Substitutions in an antibody Fv directed at a HicB-like antitoxin

The target was a HicB-like antitoxin domain-containing protein from the Terrabacteria group, possibly a single domain of it.

Target sequence: MKYAVVYERTPNNYCAYAPDLPGCISTGKTWDDVREMIQEAITFHLEDMAENGEPVLLPRMSVGDAMAYHVESLSQAGEDIPDLETTFGTVEVEVATATSTAAPA

The site spanned several strands, their adjoining loops and an acidic helix, with a second helical region at its edge. The binder was an antibody Fv.

Starting design: VH: EVQLVESGGGLVQPGGSLRLSCAASGFTFRRYSIHWVRQAPGKGLEWVASINGLDGSTSYADSVKGRFTISADTSKNTAYLQMNSLRAEDTAVYYCAREAFPVGSGSSTGSGMAYWGQGTLVTVSS VL: DIQMTQSPSSLSASVGDRVTITCRASQSVSLFLAWYQQKPGKAPKLLIYSANTLQSGVPSRFSGSRSGTDFTLTISSLQPEDFATYYCQQGLIGYTFGQGTKVEIK

Backbone model:
């Protein structure tokens, strides 16, 4: 499965989030670090959903959809949003990452 | 269900030491960050320390750096806060909290703390 | 350190009122902003994560928004159970809570 990811450079670090997985975020000291860490976070997010018996949220957004999502999230209050250097990409994760029996939570 | 239970609070003299424990259950410990957050009587919330369950990386508020140490025993699903050189201003209810969602390695970040214990009182008084 | 400046420090309101609470970050925190409710003698309860996403089980009268480094928690129609203290919290670089806003019955 390929999830779209939004990457931002902050004054202190790099951060990333996956729009299809609410709350799935990571930070890192370099671009390479944050790319690795968001992949780990997505994997863990999906494993946690599976272990809790929750429906796994499948990727629905393209990179273009994630760009639109990001721009909209900055302007929801209808005002000037500070520029951060932003990059978009995808992260591929294995579907069969669950390690537990699928039991209801 | 996700549960966090703090223990180890009590009365201690200034300059003393105390170790708090946070026993966790109902989730895969290594996927989440665990936080200590304190609240002095009648005051607001203050973040103290965090530990990443995956790689054991830690972060601290400036007010406790060098005096407090957060650690975890992943085999016991337990986080600890070792508090040394205690001061009167460290008097507070200490909460253990878990990050709402999984985070990656080396992260001292989060989108919110969704699960909280009931707190343990630490009183530093002569 | 990132400072979070919350306003007002307290307010009085009546049931049914629209209430807004503002939190300003000293620098960009991206979407790494949460809102909490706390009642006396209880642990904080997460209301909003990622600036504008409602936590499961939280009533839809609560909402969060972002305008640059300014964040707003809104209660569209205040209910009796909403009288509490509210905190914002950034989670991008370590964690910093705002000072809190006490919402009291008028």
């Amino acid at each position: 499965m390929k999830y779209a990811v939004v990457y931002e450079r902050t004054p202190n670090n790099y951060c990333a989030y996956a729009p299809d997985l609410p709350g799935c975020i990571s930070t890192g000291k370099t671009w390479d670090d944050v790319r690795e860490m968001i992949q780990e976070a997505i994997t863990f997010h999906l494993e946690d959903m599976a272990e809790n018996g929750e429906p796994v949220l499948l990727p629905r957004m393209s990179v273009g959809d994630a760009m639109a999502y990001h721009v909209e999230s900055l302007s929801q209050a209808g005002e000037d949003i500070p520029d951060l250097e932003t990059t978009f990409g995808t992260v591929e994760v294995e579907v069969a990452t669950a390690t537990s029996t699928a039991a209801p939570a | 269900e996700v549960q966090l239970v703090e223990s180890g609070g009590g009365l201690v003299q200034p300059g003393g030491s105390l170790r708090l424990s946070c026993a966790a259950s109902g989730f895969t410990f290594r996927r989440y960050s665990i936080h200590w957050v304190r609240q002095a009587p009648g005051k607001g919330l203050e973040w103290v320390a965090s530990i990443n369950g995956l790689d054991g990386s830690t972060s601290y508020a400036d007010s406790v750096k060098g005096r407090f140490t957060i650690s975890a025993d992943t085999s016991k699903n337990t986080a600890y806060l070792q508090m040394n050189s205690l001061r009167a201003e460290d008097t507070a209810v200490y909460y253990c909290a878990r990050e709402a969602f999984p985070v990656g390695s080396g992260s001292s970040t989060g989108s919110g703390m969704a699960y909280w214990g009931q707190g343990t009182l630490v009183t530093v008084s002569s | 350190d990132i400072q979070m400046t919350q306003s007002p420090s307290s307010l009085s309101a009546s049931v049914g009122d629209r209430v807004t609470i503002t939190c300003r970050a000293s620098q960009s925190v991206s979407l790494f902003l949460a809102w909490y409710q706390q009642k006396p003698g209880k642990a904080p309860k997460l209301l909003i994560y990622s600036a504008n996403t409602l936590q499961s089980g939280v009533p839809s009268r609560f909402s969060g928004s972002r305008s640059g480094t300014d964040f707003t928690l809104t209660i569209s129609s205040l209910q009796p159970e909403d009288f509490a203290t509210y905190y914002c919290q950034q989670g991008l670089i370590g964690y910093t809570f705002g000072q809190g806003t006490k919402v009291e019955i008028k």

Numbering is sequential along each chain. Binder residues are labelled VH or VL, and all others belong to the target. Every structure and binding effect described here was computed, and none was measured.

In the starting model, VH lay along the helix carrying Glu40, Phe44, His45, Glu47, Asp48 and Glu51. VL covered the strand surface around Glu8, Thr10, Cys15, Tyr17 and Ile25. Both chains reached Pro22, Gly23 and Thr27. Each candidate was compared with its parent, the best design up to that point.

1. VH phenylalanine 101 to leucine and VL leucine 31 to valine made predicted binding much weaker. In the parent, VH Phe101 in CDR-H3 rested against Pro22, Gly23 and His45, and VL Leu31 in CDR-L1 against Tyr17. The candidate could not be placed reliably on the target. Smaller side chains may have left these patches underfilled, but the two effects could not be separated. The starting design remained the parent.

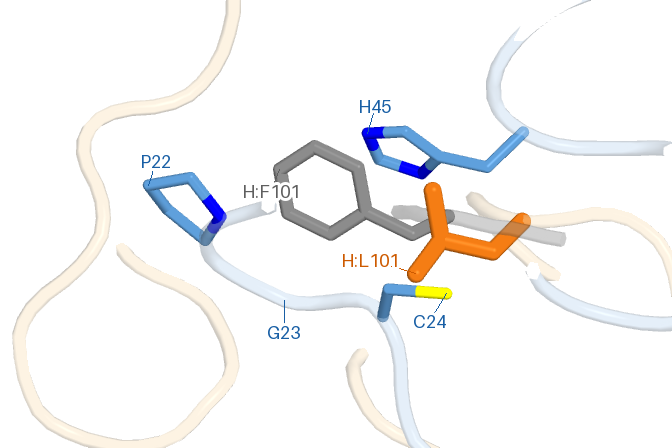
VH phenylalanine 101 to leucine, with the old side chain in gray, the new one in orange, and target Pro22, Gly23, Cys24 and His45 in blue. In every panel, a dashed line is a polar contact in that particular model; a bond that most other predictions lack is treated as absent in the text.

2. With VL serine 50 to valine and VL leucine 92 to asparagine, predicted affinity was higher. VL residue 50 stayed at the fringe of the interface, near Gly23. In CDR-L3, VL Leu92 had leaned on Thr10 and Cys15, whereas asparagine hydrogen-bonded to Asn12 and Asn13, including a backbone bond with the latter. An amide plausibly suited this polar turn, although neither substitution was tested alone. Among other shifts, VL Arg66 gained a salt bridge to Glu8 and VH Arg31 lost one to Asp48. This candidate became the parent.

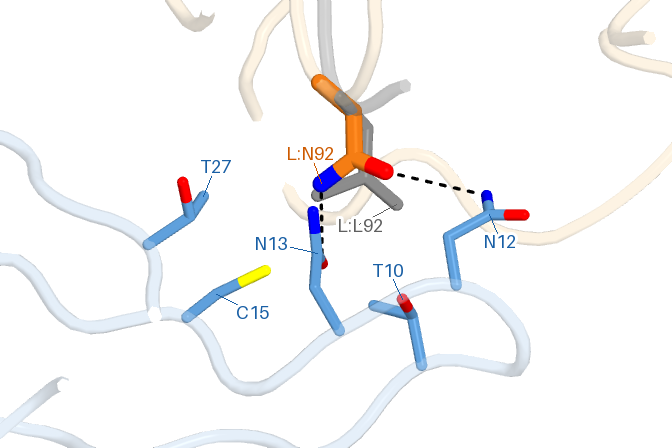
VL leucine 92 to asparagine, beside target Thr10, Asn12, Asn13 and Cys15.

3. VH serine 111 to leucine gave far lower predicted affinity. The serine had sat against Ile25, and with leucine no dependable binding arrangement emerged. This part of CDR-H3 probably had little room for a larger side chain. The substitution was dropped.

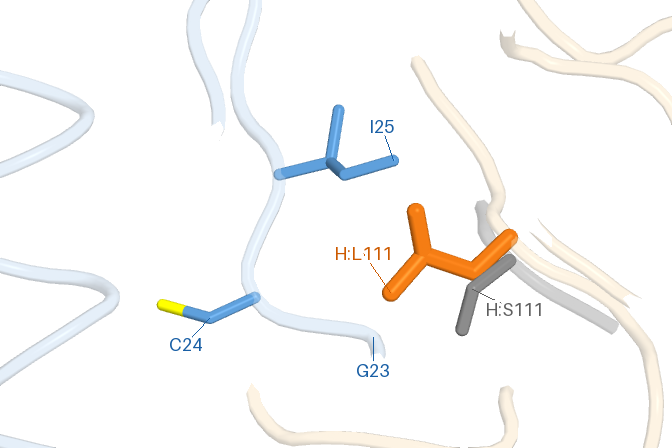
VH serine 111 to leucine, near target Gly23, Cys24 and Ile25.

4. Combining VH threonine 109 to leucine with VH serine 111 to threonine left predicted binding much weaker. VH residue 109 shifted its packing from Ser26 and Thr27 to Ile25 and Ser26, while VH residue 111 stayed on Ile25. Two enlarged side chains beside the same isoleucine may have crowded the loop. Neither was kept.

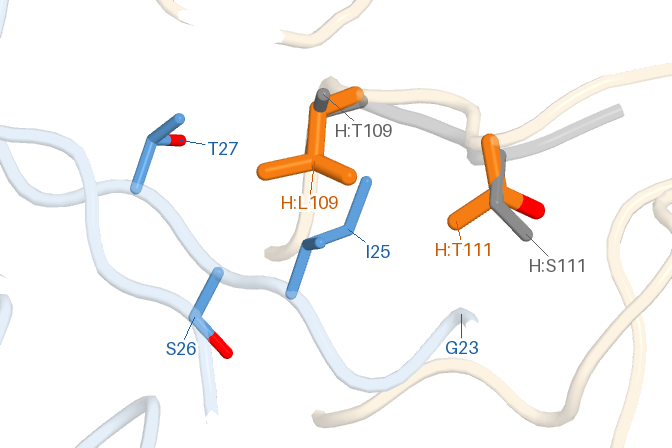
VH threonine 109 to leucine and VH serine 111 to threonine, with target Ile25, Ser26 and Thr27.

5. After VH arginine 31 to lysine and VL leucine 31 to arginine, predicted affinity was about the same. The lysine preserved the salt bridges to Glu47 and Glu51, suggesting that either positive side chain could serve. VL Arg31 stayed against Tyr17 and added hydrogen bonds to it and Ser73, while VL Ser67 lost its bond to Glu79. The new contacts brought no net benefit, and the parent stood.

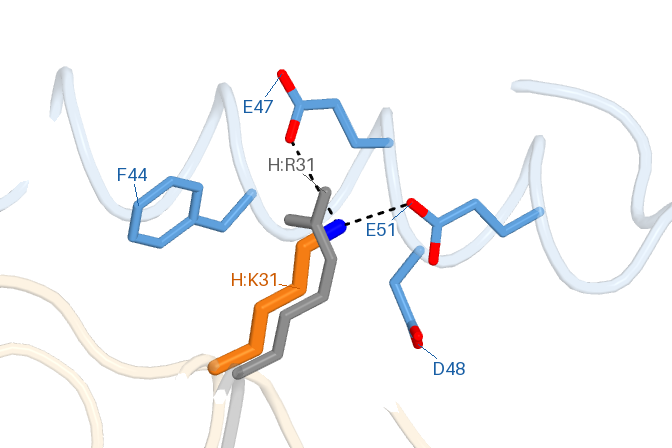
VH arginine 31 to lysine, with target Phe44, Glu47, Asp48 and Glu51.

6. VH glycine 104 to threonine made predicted binding stronger. Glycine had only grazed Glu40 and Phe44, whereas threonine settled against Glu40 and Ala41. Its short, branched side chain probably filled space between CDR-H3 and the helix. Farther away, VL Ser65 and VL Arg66 picked up contacts with Gln76 and Leu74, respectively. The substitution was carried forward.

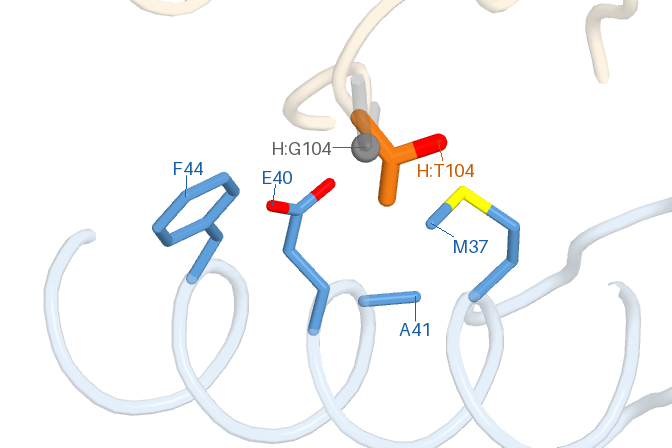
VH glycine 104 to threonine, beside target Met37, Glu40, Ala41 and Phe44.

7. Pairing VH tyrosine 32 to arginine with VH threonine 104 to glycine lowered predicted affinity. Arginine replaced a hydrogen bond to Asp48 with a salt bridge, but glycine gave up the packing against Glu40 and Ala41. VH Thr28 also lost its hydrogen bond to Glu51. Given candidate 6, removal of the threonine was the likelier cause. The parent was retained.

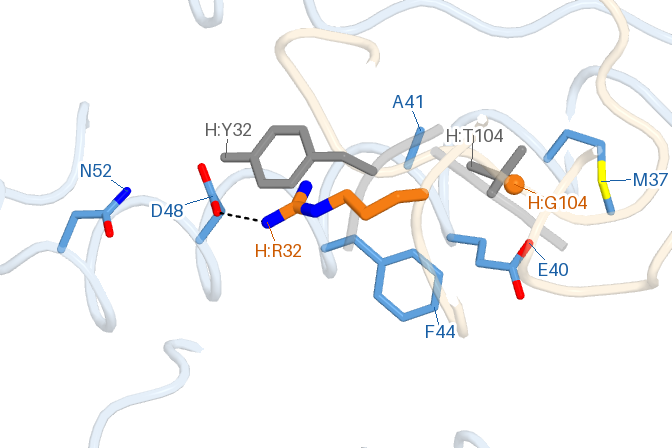
VH threonine 104 to glycine and VH tyrosine 32 to arginine, with target Glu40, Ala41, Phe44 and Asp48.

8. With VH serine 111 to isoleucine and VL tyrosine 49 to isoleucine, predicted binding was far weaker. VH Ile111 reached Gly23 as well as Ile25, while VL Ile49 lost most of the contact that the framework tyrosine had made with Pro22 and Gly23. Losing a flat ring over this loop, crowding at VH residue 111, or both could have been responsible. Both substitutions were discarded.

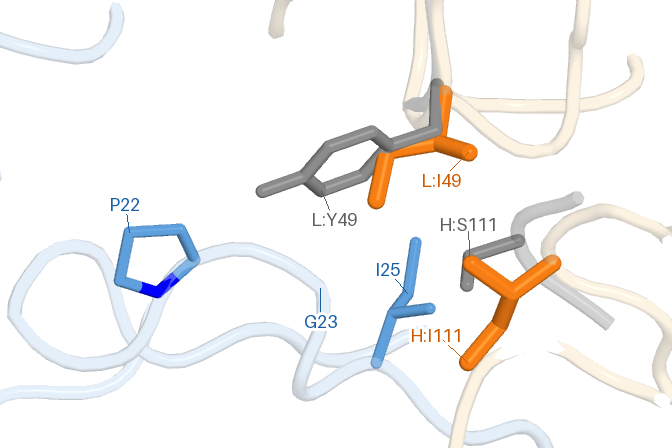
VH serine 111 to isoleucine and VL tyrosine 49 to isoleucine, near target Pro22, Gly23 and Ile25.

9. VH threonine 109 to alanine left predicted affinity essentially unchanged. Threonine had rested on Thr27, and alanine only brushed Ile25 and Thr27. That packing therefore seemed dispensable, which pointed to added bulk as the problem in candidate 4. The parent kept its threonine.

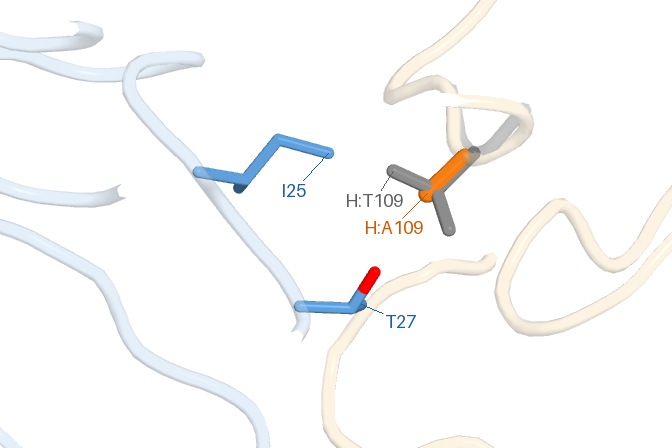
VH threonine 109 to alanine, beside target Ile25 and Thr27.

10. VH proline 102 to methionine, together with VL serine 30 to asparagine, produced much lower predicted affinity. The proline had lain against Phe44 and Asp48, and the serine had hydrogen-bonded to Glu8 while touching Cys15. The new complex was too uncertain for contacts to be assigned. Proline may have held CDR-H3 in shape, or asparagine may have fitted poorly against the strands. Neither substitution was adopted.

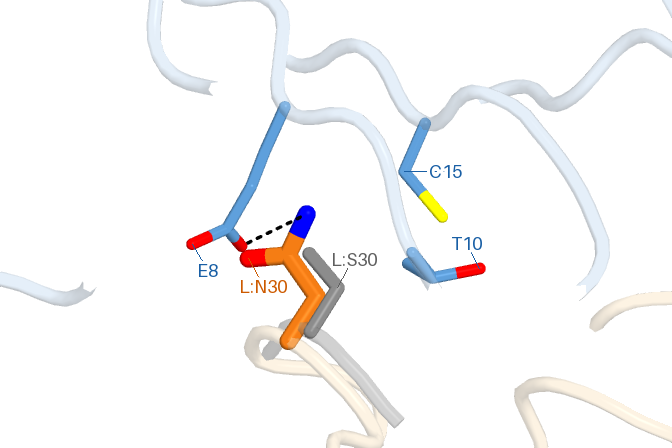
VL serine 30 to asparagine, with target Glu8, Thr10 and Cys15.

11. For VH tyrosine 32 to arginine and VL isoleucine 93 to alanine, predicted binding was comparable to the parent's. Arginine again formed a salt bridge with Asp48, and alanine maintained the contact with Asn12. Glu51 exchanged its partners VH Thr28 and VH Arg31 for VH Arg30. The extra charge appeared to rearrange the polar network without improving it, and the parent stayed.

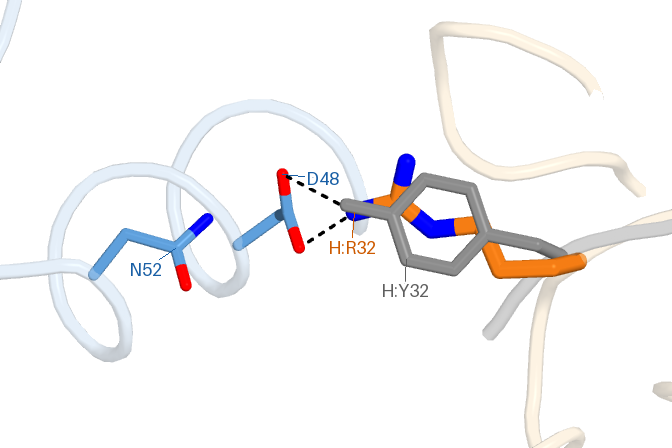
VH tyrosine 32 to arginine, near target Asp48 and Asn52.

12. VH tyrosine 32 to glutamine and VH phenylalanine 101 to tyrosine made little difference to predicted affinity. Glutamine lost the hydrogen bond to Asp48, while VH Tyr101 kept the ring contacts with Gly23 and His45. This suggested that the bond was not essential and that either aromatic ring could fit. The candidate was not carried forward.

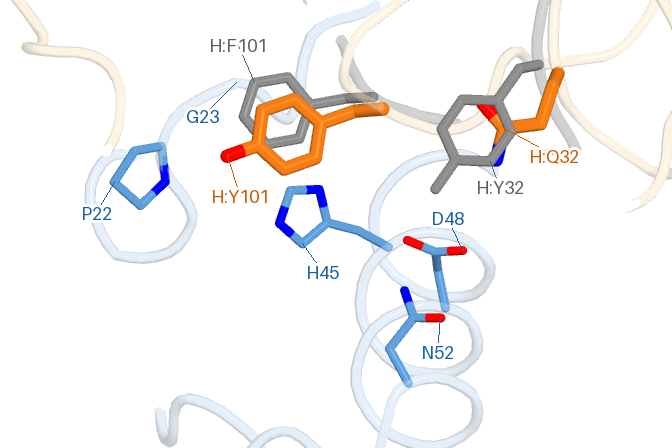
VH phenylalanine 101 to tyrosine and VH tyrosine 32 to glutamine, with target Pro22, Gly23, His45 and Asp48.

13. VL valine 29 to isoleucine and VL valine 50 to serine gave stronger predicted binding. VL Val29 had made no consistent target contact, and isoleucine just reached Thr10. The restored VL Ser50, like the valine, only skimmed Gly23 and Ile25. VH Phe101 regained its contact with Pro22, but these small shifts did not clearly explain the gain. VL Val50 appeared unnecessary, hinting that VL Asn92 had mattered more in candidate 2. Both substitutions entered the parent.

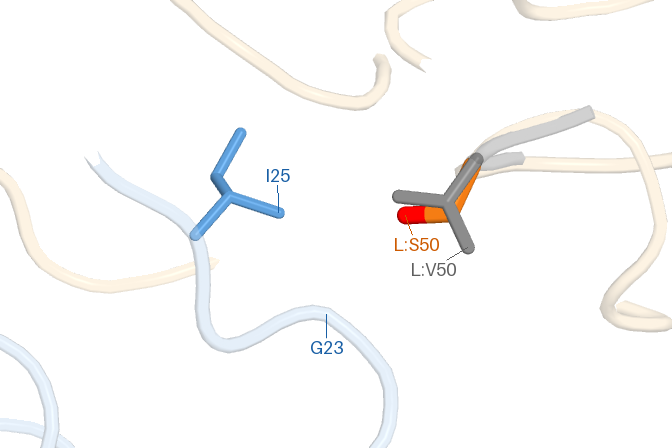
VL valine 50 to serine, beside target Gly23 and Ile25.

14. When VH threonine 104 to glycine was made alone, predicted affinity was lower. Close packing against Glu40 and Ala41 gave way to marginal contact with Glu40 and Phe44, with no other contact changes. This mirrored candidate 6 and supported a direct contribution from the threonine, which was retained.

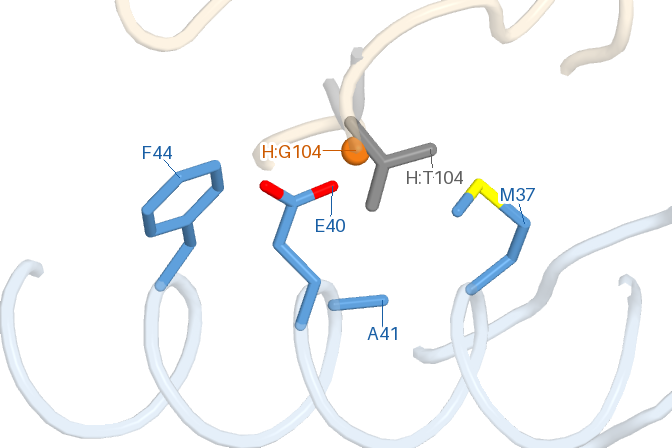
VH threonine 104 to glycine, with target Met37, Glu40, Ala41 and Phe44.

15. With VH phenylalanine 101 to tyrosine and VH serine 105 to tyrosine, predicted binding was weaker. VH Tyr101 still covered Pro22, Gly23 and His45. VH Tyr105 kept the backbone hydrogen bond to Glu40 but traded serine's side-chain bond for packing against Glu40 and Phe44. Since VH Tyr101 had been tolerated in candidate 12, that trade was the more probable cause. The parent was unchanged.

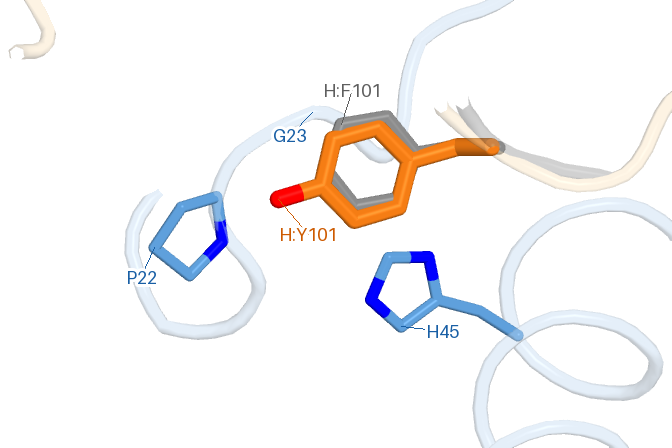
VH phenylalanine 101 to tyrosine, near target Pro22, Gly23 and His45.

Candidate 13 was the best design overall. It differed from the start by VH glycine 104 to threonine, VL valine 29 to isoleucine and VL leucine 92 to asparagine. Its predicted binding was far stronger than the starting design's, and its interface was modelled with confidence.

Final design: VH: EVQLVESGGGLVQPGGSLRLSCAASGFTFRRYSIHWVRQAPGKGLEWVASINGLDGSTSYADSVKGRFTISADTSKNTAYLQMNSLRAEDTAVYYCAREAFPVTSGSSTGSGMAYWGQGTLVTVSS VL: DIQMTQSPSSLSASVGDRVTITCRASQSISLFLAWYQQKPGKAPKLLIYSANTLQSGVPSRFSGSRSGTDFTLTISSLQPEDFATYYCQQGNIGYTFGQGTKVEIK

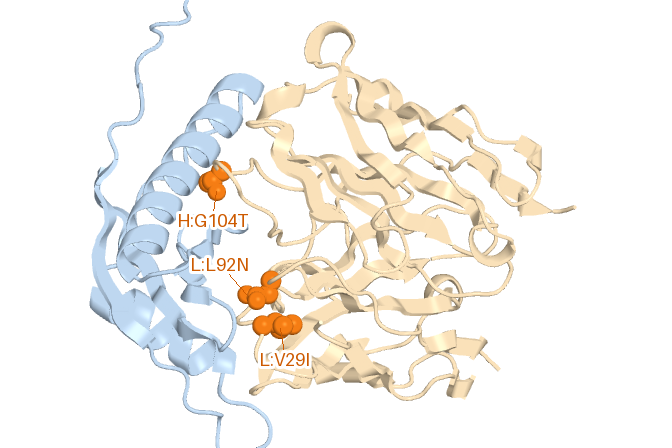
The final complex, with the target in pale blue, the binder in pale orange and the side chains that differ from the start as orange spheres.

Along the target's acidic helix, the predictions favored compact polar side chains near Glu40. Threonine at VH 104 had the clearest support, and a hydrogen-bonding serine at VH 105 was probably preferred too. The favored designs also kept a positive charge at VH 31 facing Glu47 and Glu51, and VH Pro102 against Phe44. Aromatic rings at VH 101 and VL 49 covered the Pro22–Gly23 loop. On the strands and their turn, VL Ser30 met Glu8, VL Asn92 met Asn13, and the unvaried VL Phe32 lay across Cys15, Ile25 and Thr27. Most of these preferences were inferred from paired substitutions and were correspondingly less certain.

The predictions argued against enlarging VH Ser111 or leaving glycine at VH 104 and, more tentatively, against removing the aromatic rings or the proline or placing a bulky residue at VH 105. VH 32 tolerated other polar residues and VH 109 tolerated alanine, while extra positive charge at VH 32 or VL 31 brought no evident gain in predicted affinity.